Q: What chemical problem does this site on bacterial ferrous iron transport protein A pose for an antibody?

A: It mixes several arginines with acidic side chains, small hydrophobic patches and glycine-containing loops. A binder has to accommodate both kinds of charge and replace the hydrogen bonds that polar groups lose when water is displaced.

Q: The target sequence is: MLRPLSDLKSGERGIVRELQGGRRLAARLAGLGLTPGALVGVVHNYGRGPLTVAVLHTRVALGLGQAARVLVETTEAER

The starting antibody Fv is: VH: QVQLQQPGAELVKPGASVKLSCKASGYIFTNYFMHWVKQRPGHGLEWIGEIDPEDGDTNYNEKIQKKATLTADKSSSTAFMQLSSLTSEDSAVYYCAREASGGALAVWGAGTTVTVSS VL: DILLTQSPAILSVSPGERVSFSCRASQSVSNSLHWYQQRTNGSPRLLIKYASSLESGIPSRFSGSGSGTDFTLSINSVESEDIANYYCQQSKSGTLTFGSGTKLEIK

Predicted structure:
Amino acid sequence: MLRPLSDLKSGERGIVRELQGGRRLAARLAGLGLTPGALVGVVHNYGRGPLTVAVLHTRVALGLGQAARVLVETTEAER
Amino acid sequence: QVQLQQPGAELVKPGASVKLSCKASGYIFTNYFMHWVKQRPGHGLEWIGEIDPEDGDTNYNEKIQKKATLTADKSSSTAFMQLSSLTSEDSAVYYCAREASGGALAVWGAGTTVTVSS
Amino acid sequence: DILLTQSPAILSVSPGERVSFSCRASQSVSNSLHWYQQRTNGSPRLLIKYASSLESGIPSRFSGSGSGTDFTLSINSVESEDIANYYCQQSKSGTLTFGSGTKLEIK
Repeated sequence: MLRPLSDLKSGERGIVRELQGGRRLAARLAGLGLTPGALVGVVHNYGRGPLTVAVLHTRVALGLGQAARVLVETTEAER
Repeated sequence: QVQLQQPGAELVKPGASVKLSCKASGYIFTNYFMHWVKQRPGHGLEWIGEIDPEDGDTNYNEKIQKKATLTADKSSSTAFMQLSSLTSEDSAVYYCAREASGGALAVWGAGTTVTVSS
Repeated sequence: DILLTQSPAILSVSPGERVSFSCRASQSVSNSLHWYQQRTNGSPRLLIKYASSLESGIPSRFSGSGSGTDFTLSINSVESEDIANYYCQQSKSGTLTFGSGTKLEIK
């Protein structure tokens, strides 16, 4: 199921499937390694401020609005 | 409470410009994209564009890009849309809407009715 | 641009009936399709996001289904307060588009 990256909790991971929004934003996100097929992990998501995500062996801070344009596929919910 | 405050009406002359405001409160203004949507009677809803208040980046509906310019002022938590070279086709209600945690528009202003009249 | 076709333009039903609204996309939007209610003189109100996720505060009689190109909004027991226009909207492309809307009337 596709979810916005901004909806993942700290410690969750997903595989990037789509970049939505304008071409400039999509290109910037892709330049950070947030491309279809990339593994992304949420390091910090406080719900009120920027997300810190791990991608391509680096950590990147994303605004919540920017992160919402990265749709990720997560594994089935763990029990 | 999350709110988007818009003035109720603007009366403008053909050929003029108008700058519409959308004052946000109850959330961190820079965390969410702001969208603008036009609604003419009998024509439904038409997306104008969006702005990221964090860095000012915009994305416009190309069919109407030449009419609208979107800006945002972080210090006042206010988004603006300037409409230029107004004609009767621009008479409409203009909404600002805050994006949810995705491409859905969860919070809407009450809309500003723009009337272009000679 | 992705065209969203809503049919029919008007639905007339009796109170308590189930009603369904159709939205068809000109190309796949995956699950990036959202539904809105707009009452007369009101602003649009988000009902369903991502095809089937009910927005917080929306009554459980509303539901959404579909993926790809064919989507449905349903009200399982229509109430008088549901008289409104209903719009679908896609966020798959960089240019957001709305359907033309379906008006719900109560007989």

How should I read your answers?

A: Every structure and binding outcome here is computed, not measured. Binder residues carry HC or LC, for heavy or light chain, and are numbered sequentially along each chain. Residues without a chain label are the target's. Each variant is compared with the running best, initially the starting design.

Q: LC Gly94, in CDR-L3, lightly brushes the target's Gly21. Tell me whether changing LC glycine 94 to aspartate affects binding.

A: It seems to: predicted binding weakens greatly. No reliable pose emerges, so the cause is uncertain. A charged side chain may be hard to fit against this glycine loop.

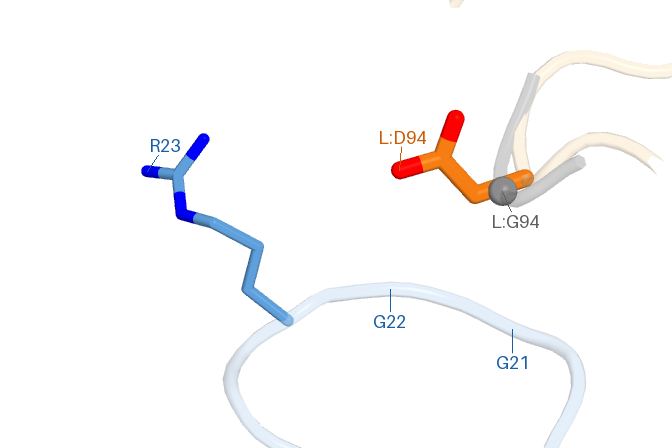
LC glycine 94 to aspartate near Gly21, Gly22 and Arg23, with the old side chain gray, the new one orange and target residues blue. Throughout, dashed lines are the polar contacts of just the one model drawn; the description keeps to bonds found in a majority of the models.

Q: HC His35, in CDR-H1, sits at the edge of contact with Arg69. Rate HC histidine 35 to glutamine as positive, negative or null for affinity.

A: Negative, most likely. Glutamine is just as marginal a contact, although HC Asn31 gains contacts with Gly49 and Leu64, and HC Tyr32 with Leu64. Those gains don't explain the decline; perhaps the histidine ring supports the surrounding binder residues.

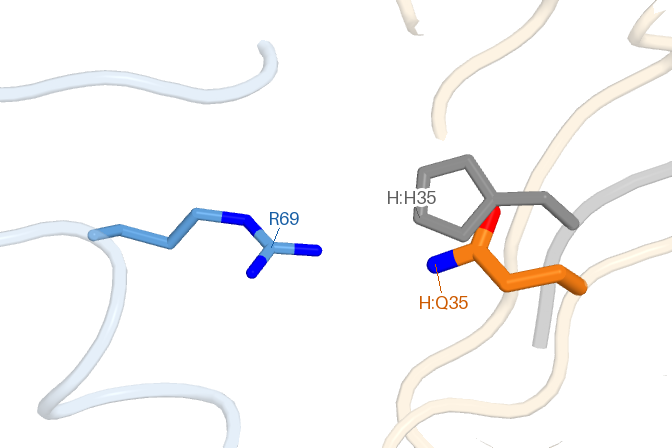
HC histidine 35 to glutamine, shown with Arg69.

Q: LC Asn31, in CDR-L1, grazes Leu2. Should the LC asparagine 31 to glutamine variant bind worse than the running best?

A: No, it should bind about the same, and the change isn't kept. The longer amide still only grazes Leu2, so the extra reach apparently finds nothing useful.

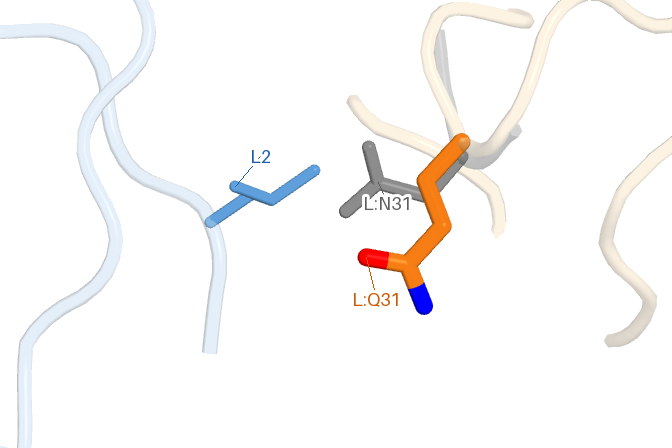
LC asparagine 31 to glutamine, shown with Leu2.

Q: LC Ser91, in CDR-L3, has slight contact with Gln20. Is LC serine 91 to arginine better, worse or the same?

A: Worse, by prediction. The arginine makes a backbone hydrogen bond with Gln20 but brings positive charge close to Arg69. HC Ser101 gains packing on Pro4 while losing its hydrogen bond to Asp7, and HC Phe33 loses Leu25. Repulsion and disturbed contacts probably outweigh the gains.

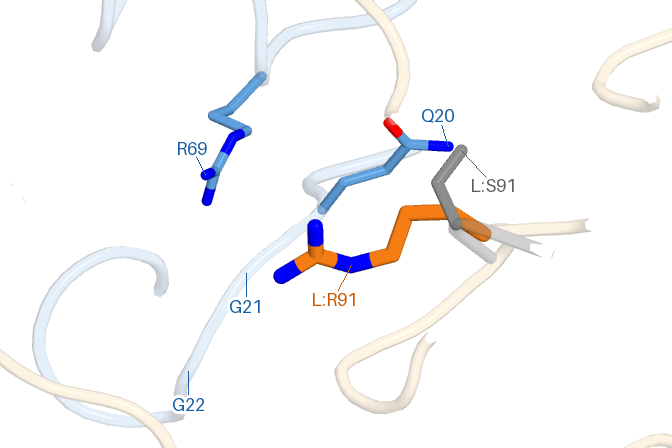
LC serine 91 to arginine, shown with Gln20, Gly21, Gly22 and Arg69.

Q: LC Tyr50, in CDR-L2, rests against Pro4. Does LC tyrosine 50 to glutamine affect binding?

A: It seems to: predicted binding falls sharply, and the complex has no dependable arrangement. Aromatic rings pack well against proline, and a flexible amide probably cannot replace that flat surface.

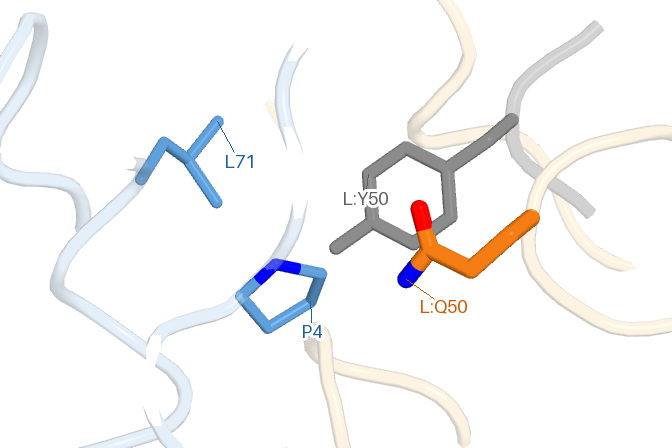
LC tyrosine 50 to glutamine, shown with Pro4 and Leu71.

Q: LC Lys92, in CDR-L3, lies against Glu18 and forms a salt bridge with it. How would you rate LC lysine 92 to glutamate for affinity?

A: Strongly negative, most likely. The binder cannot be placed with confidence. The change removes Glu18's positive partner and would put another acid beside it, plausibly turning attraction into repulsion.

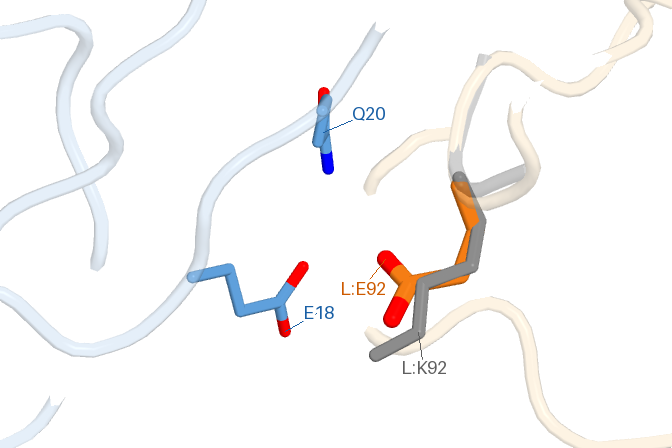
LC lysine 92 to glutamate, laid onto the earlier design's pose and shown with Glu18 and Gln20.

Q: LC Ser30, in CDR-L1, only skims Leu2 and Glu18. Should LC serine 30 to threonine bind worse than the running best?

A: No, it should bind better, and it becomes the running best. Threonine packs against Leu2 and hydrogen-bonds to Glu18, while LC Asn31 gains a hydrogen bond to the Leu2 backbone. The added methyl likely supplies hydrophobic contact and helps orient the hydroxyl.

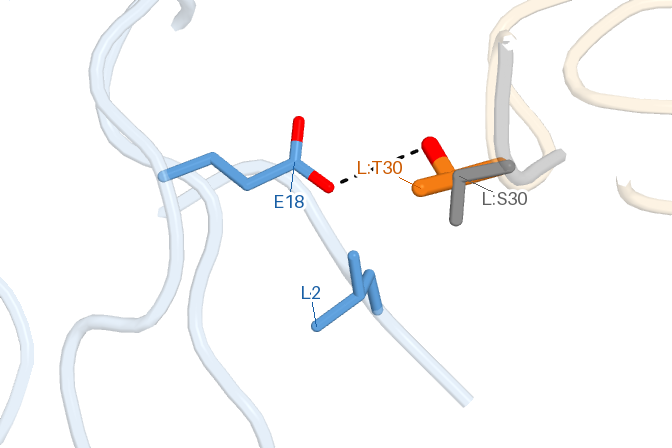
LC serine 30 to threonine, shown with Leu2 and Glu18.

Q: HC Ser101, in CDR-H3, hydrogen-bonds to Asp7. With LC Thr30 carried forward, is HC serine 101 to alanine better, worse or the same?

A: It is predicted to be worse. Alanine makes only faint contact with Ser6, Asp7 and Ala68, and a salt bridge that the running best has between framework HC Glu62 and Arg23 disappears. Losing the hydroxyl that serves Asp7 is the likeliest cause.

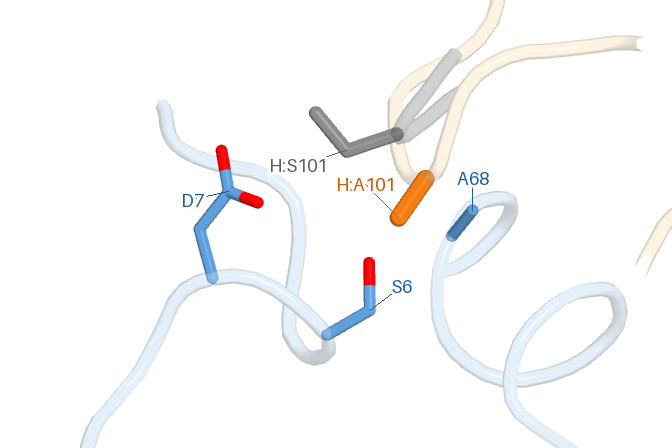
HC serine 101 to alanine, shown with Ser6, Asp7 and Ala68.

Q: Back at HC His35, on the fringe of Arg69, tell me whether HC histidine 35 to glutamate affects binding.

A: It seems to: modelled binding weakens severely, with no trustworthy pose. Since glutamine also does worse, the ring itself may matter. An acid could additionally crowd the negative charges of HC Glu50 and HC Glu99, which already pair with Arg69.

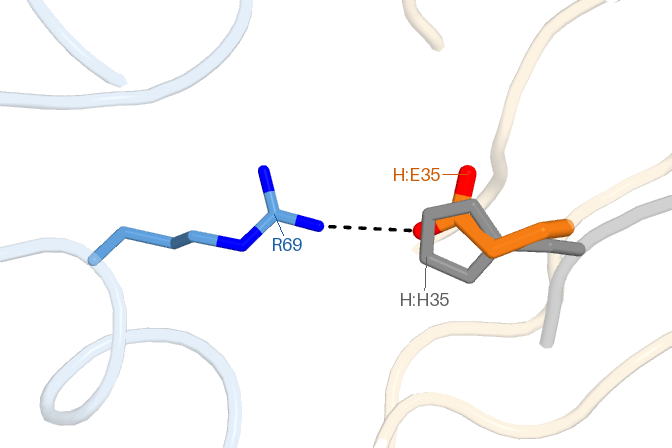
HC histidine 35 to glutamate, shown with Arg69.

Q: LC Lys92 still packs and pairs with Glu18. Rate LC lysine 92 to glycine for affinity.

A: Very negative, most likely, and no convincing pose is found. Glycine introduces no opposing charge, so the two substitutions together suggest that lysine's own charge and reach matter. Glycine may also loosen the loop.

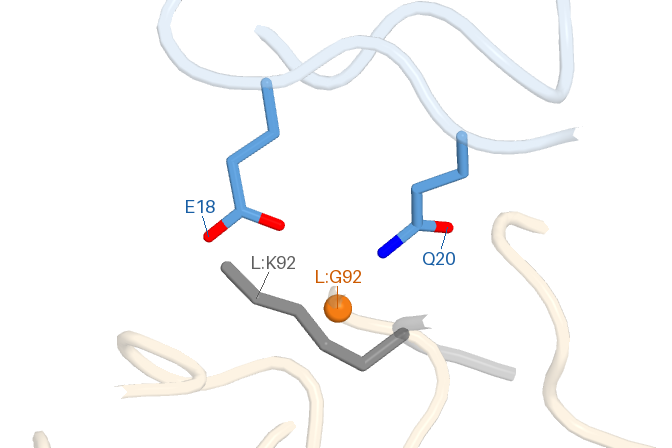
LC lysine 92 to glycine, shown with Glu18 and Gln20.

Q: HC Glu50, in CDR-H2, forms a salt bridge with Arg69. Should HC glutamate 50 to leucine bind worse than the running best?

A: Yes, it should bind far worse. The pose is left unresolved. Leucine offers a guanidinium group neither charge nor hydrogen bonds, and HC Glu99 apparently cannot compensate.

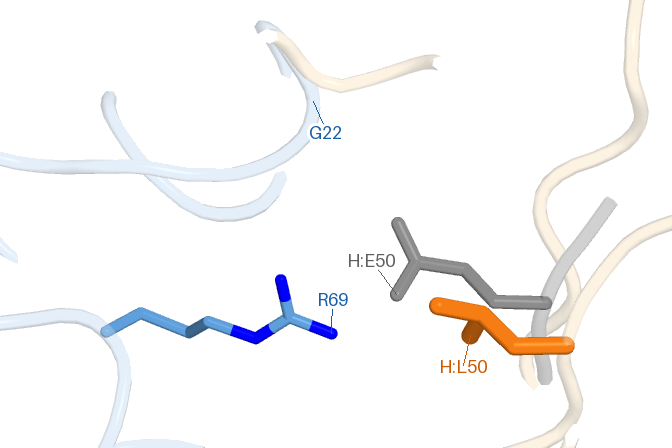
HC glutamate 50 to leucine, shown with Gly22 and Arg69.

Q: HC Asn31, in CDR-H1, hydrogen-bonds to the Arg48 backbone, packs against Leu64 and bonds backbone to backbone with Gly65. Is HC asparagine 31 to aspartate better, worse or the same?

A: Better, in the prediction, and it becomes the running best. Aspartate keeps the Leu64 and Gly65 contacts and now hydrogen-bonds to the Gly49 backbone instead. The links from HC Glu62 to Arg23 and from LC Asn31 to Leu2 are lost. A carboxylate is a strong acceptor for a backbone NH, and nearby Arg48 may favor its charge.

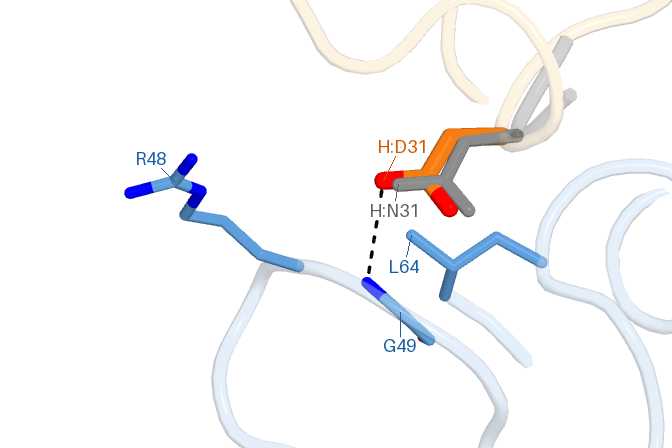
HC asparagine 31 to aspartate, shown with Arg48, Gly49 and Leu64.

Q: HC Asp52, in CDR-H2, hydrogen-bonds to Gln66. Does HC aspartate 52 to asparagine affect binding?

A: It seems to: predicted binding improves, and this change is carried forward too. Asparagine hardly contacts Gln66, HC Phe33 loses its packing there, and the HC Glu62 salt bridge with Arg23 returns. These contacts don't clearly explain the gain. Removing a charge from an acid-rich loop may ease repulsion or the cost of shedding water.

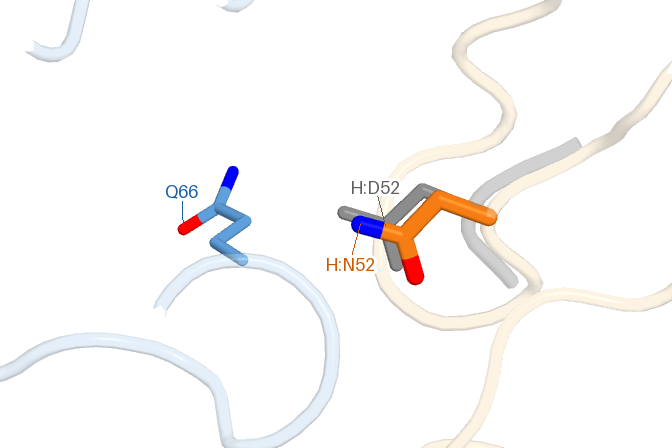
HC aspartate 52 to asparagine, shown with Gln66.

Q: HC Phe33, in CDR-H1, now packs against Gly65 and Arg69. Is HC phenylalanine 33 to isoleucine positive, negative or null for affinity?

A: Heavily negative, most likely. Isoleucine packs against the same residues, while HC Glu62 loses Arg23, so the contacts alone say little about a drop this large. A flat aromatic face probably fits the helix and the arginine better than a branched side chain does.

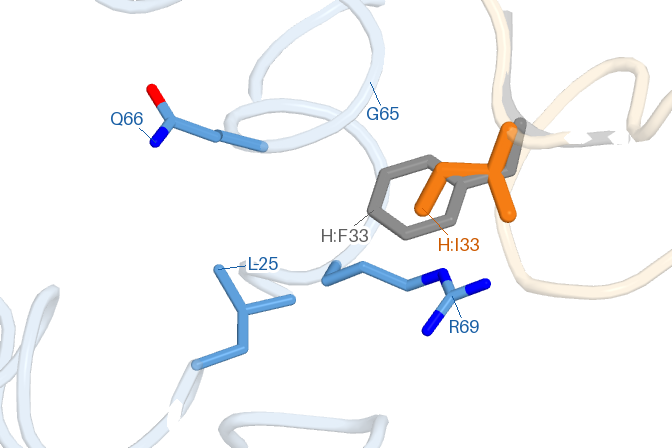
HC phenylalanine 33 to isoleucine, shown with Leu25, Gly65, Gln66 and Arg69.

Q: HC Gly102, in CDR-H3, just brushes Pro4 and Ala68. Should HC glycine 102 to aspartate bind worse than the running best?

A: Yes, much worse is expected. Aspartate only brushes Pro4. The hydrogen bonds from HC Ser101 to Asp7 and from LC Thr30 to Glu18 disappear, as does the HC Glu62 salt bridge. Adding bulk and charge beside a nonpolar patch may shift the whole fit.

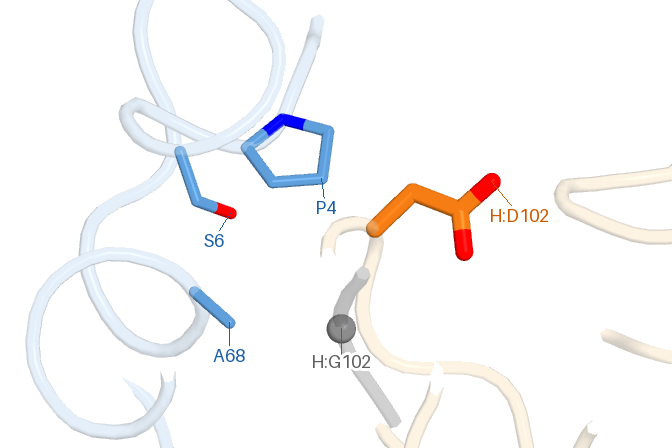
HC glycine 102 to aspartate, shown with Pro4, Ser6 and Ala68.

Q: HC Asp31 contacts Leu64 and the backbones of Gly49 and Gly65. Is the reversal, HC aspartate 31 to asparagine, better, worse or the same?

A: The prediction is worse. Asparagine retains Leu64 and Gly65 but loses the hydrogen bond to Gly49. This supports a preference for the carboxylate, now with HC Asn52 present as well.

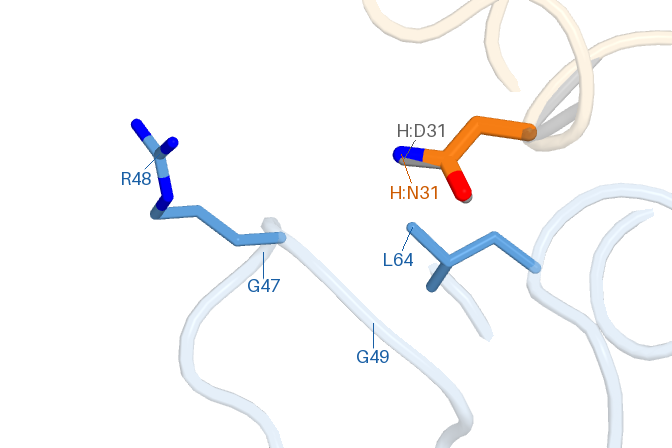
HC aspartate 31 to asparagine, shown with Gly47, Arg48, Gly49 and Leu64.

Q: HC Asp55, in CDR-H2, pairs with Arg28 in the starting design but only grazes Gln66 in the running best. Tell me whether HC aspartate 55 to serine affects binding.

A: It seems to: predicted binding weakens considerably. Serine makes no consistent target contact, HC Asn59 loses its packing on Gly22, and HC Glu62 loses Arg23. Aspartate's slight direct contact doesn't account for this. It may shape the loop or attract the target's arginines from a distance.

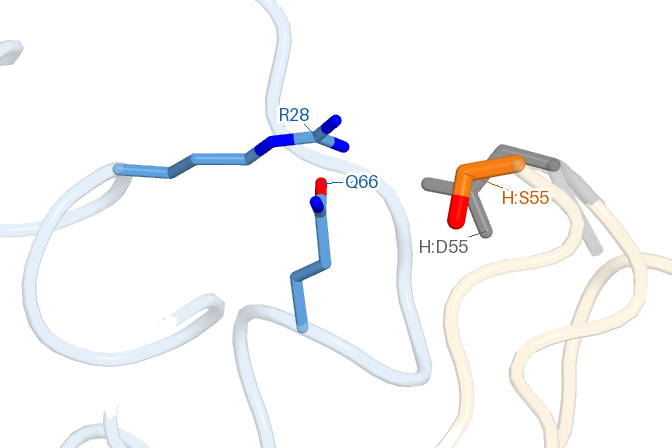
HC aspartate 55 to serine, shown with Arg28 and Gln66.

Q: LC Gly94 now lightly touches Gly21 and Gly22. Rate LC glycine 94 to alanine for affinity.

A: Null, most likely, so glycine stays. Alanine makes the same light contacts. A methyl appears to fit, which suggests that aspartate's trouble here comes from its charge or greater size.

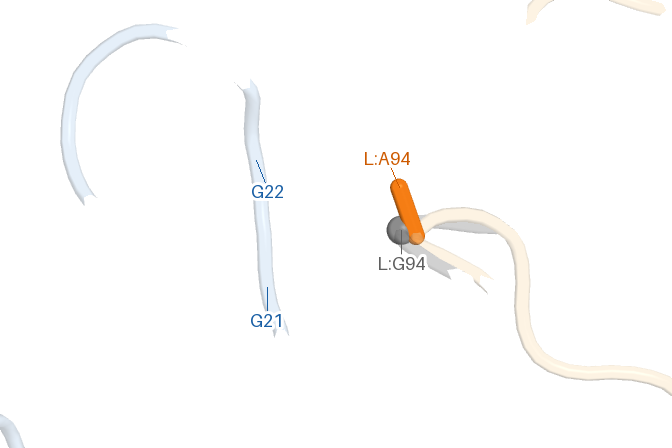
LC glycine 94 to alanine, shown with Gly21 and Gly22.

Q: Which design is best overall?

A: The one combining LC serine 30 to threonine, HC asparagine 31 to aspartate and HC aspartate 52 to asparagine. It is predicted to bind far better than the starting design, with a confidently modelled interface.

Its sequence is: VH: QVQLQQPGAELVKPGASVKLSCKASGYIFTDYFMHWVKQRPGHGLEWIGEINPEDGDTNYNEKIQKKATLTADKSSSTAFMQLSSLTSEDSAVYYCAREASGGALAVWGAGTTVTVSS VL: DILLTQSPAILSVSPGERVSFSCRASQSVTNSLHWYQQRTNGSPRLLIKYASSLESGIPSRFSGSGSGTDFTLSINSVESEDIANYYCQQSKSGTLTFGSGTKLEIK

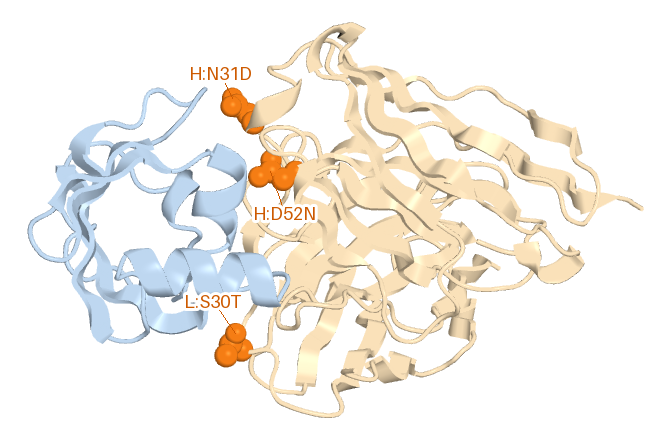
The whole final complex, with the target pale blue, the binder pale orange and the side chains that differ from the start as orange spheres.

Q: What does this target want from a binder?

A: The predictions favor charges matched to particular partners: HC Glu50 for Arg69, LC Lys92 for Glu18, and HC Asp31 at the Gly49 backbone. They favor aromatic rings at HC Phe33, against Gly65 and Arg69, and at LC Tyr50, against Pro4. Small hydroxyl side chains suit HC Ser101, beside Asp7, and LC Thr30, between Leu2 and Glu18. HC Glu99 with Arg69, HC Asp57 with Arg24, HC Ile28 with Arg48 and LC Ser32 with Gln20 also contribute contacts, though no variant tests them.

The predictions also favor neutral asparagine at HC 52, keeping HC His35 and HC Asp55 despite their slight contacts, and small residues at LC 94 and HC 102. They argue against positive charge near Arg69, negative charge facing Glu18, and adding acids at HC 35, HC 102 or LC 94 simply because the target is rich in arginine.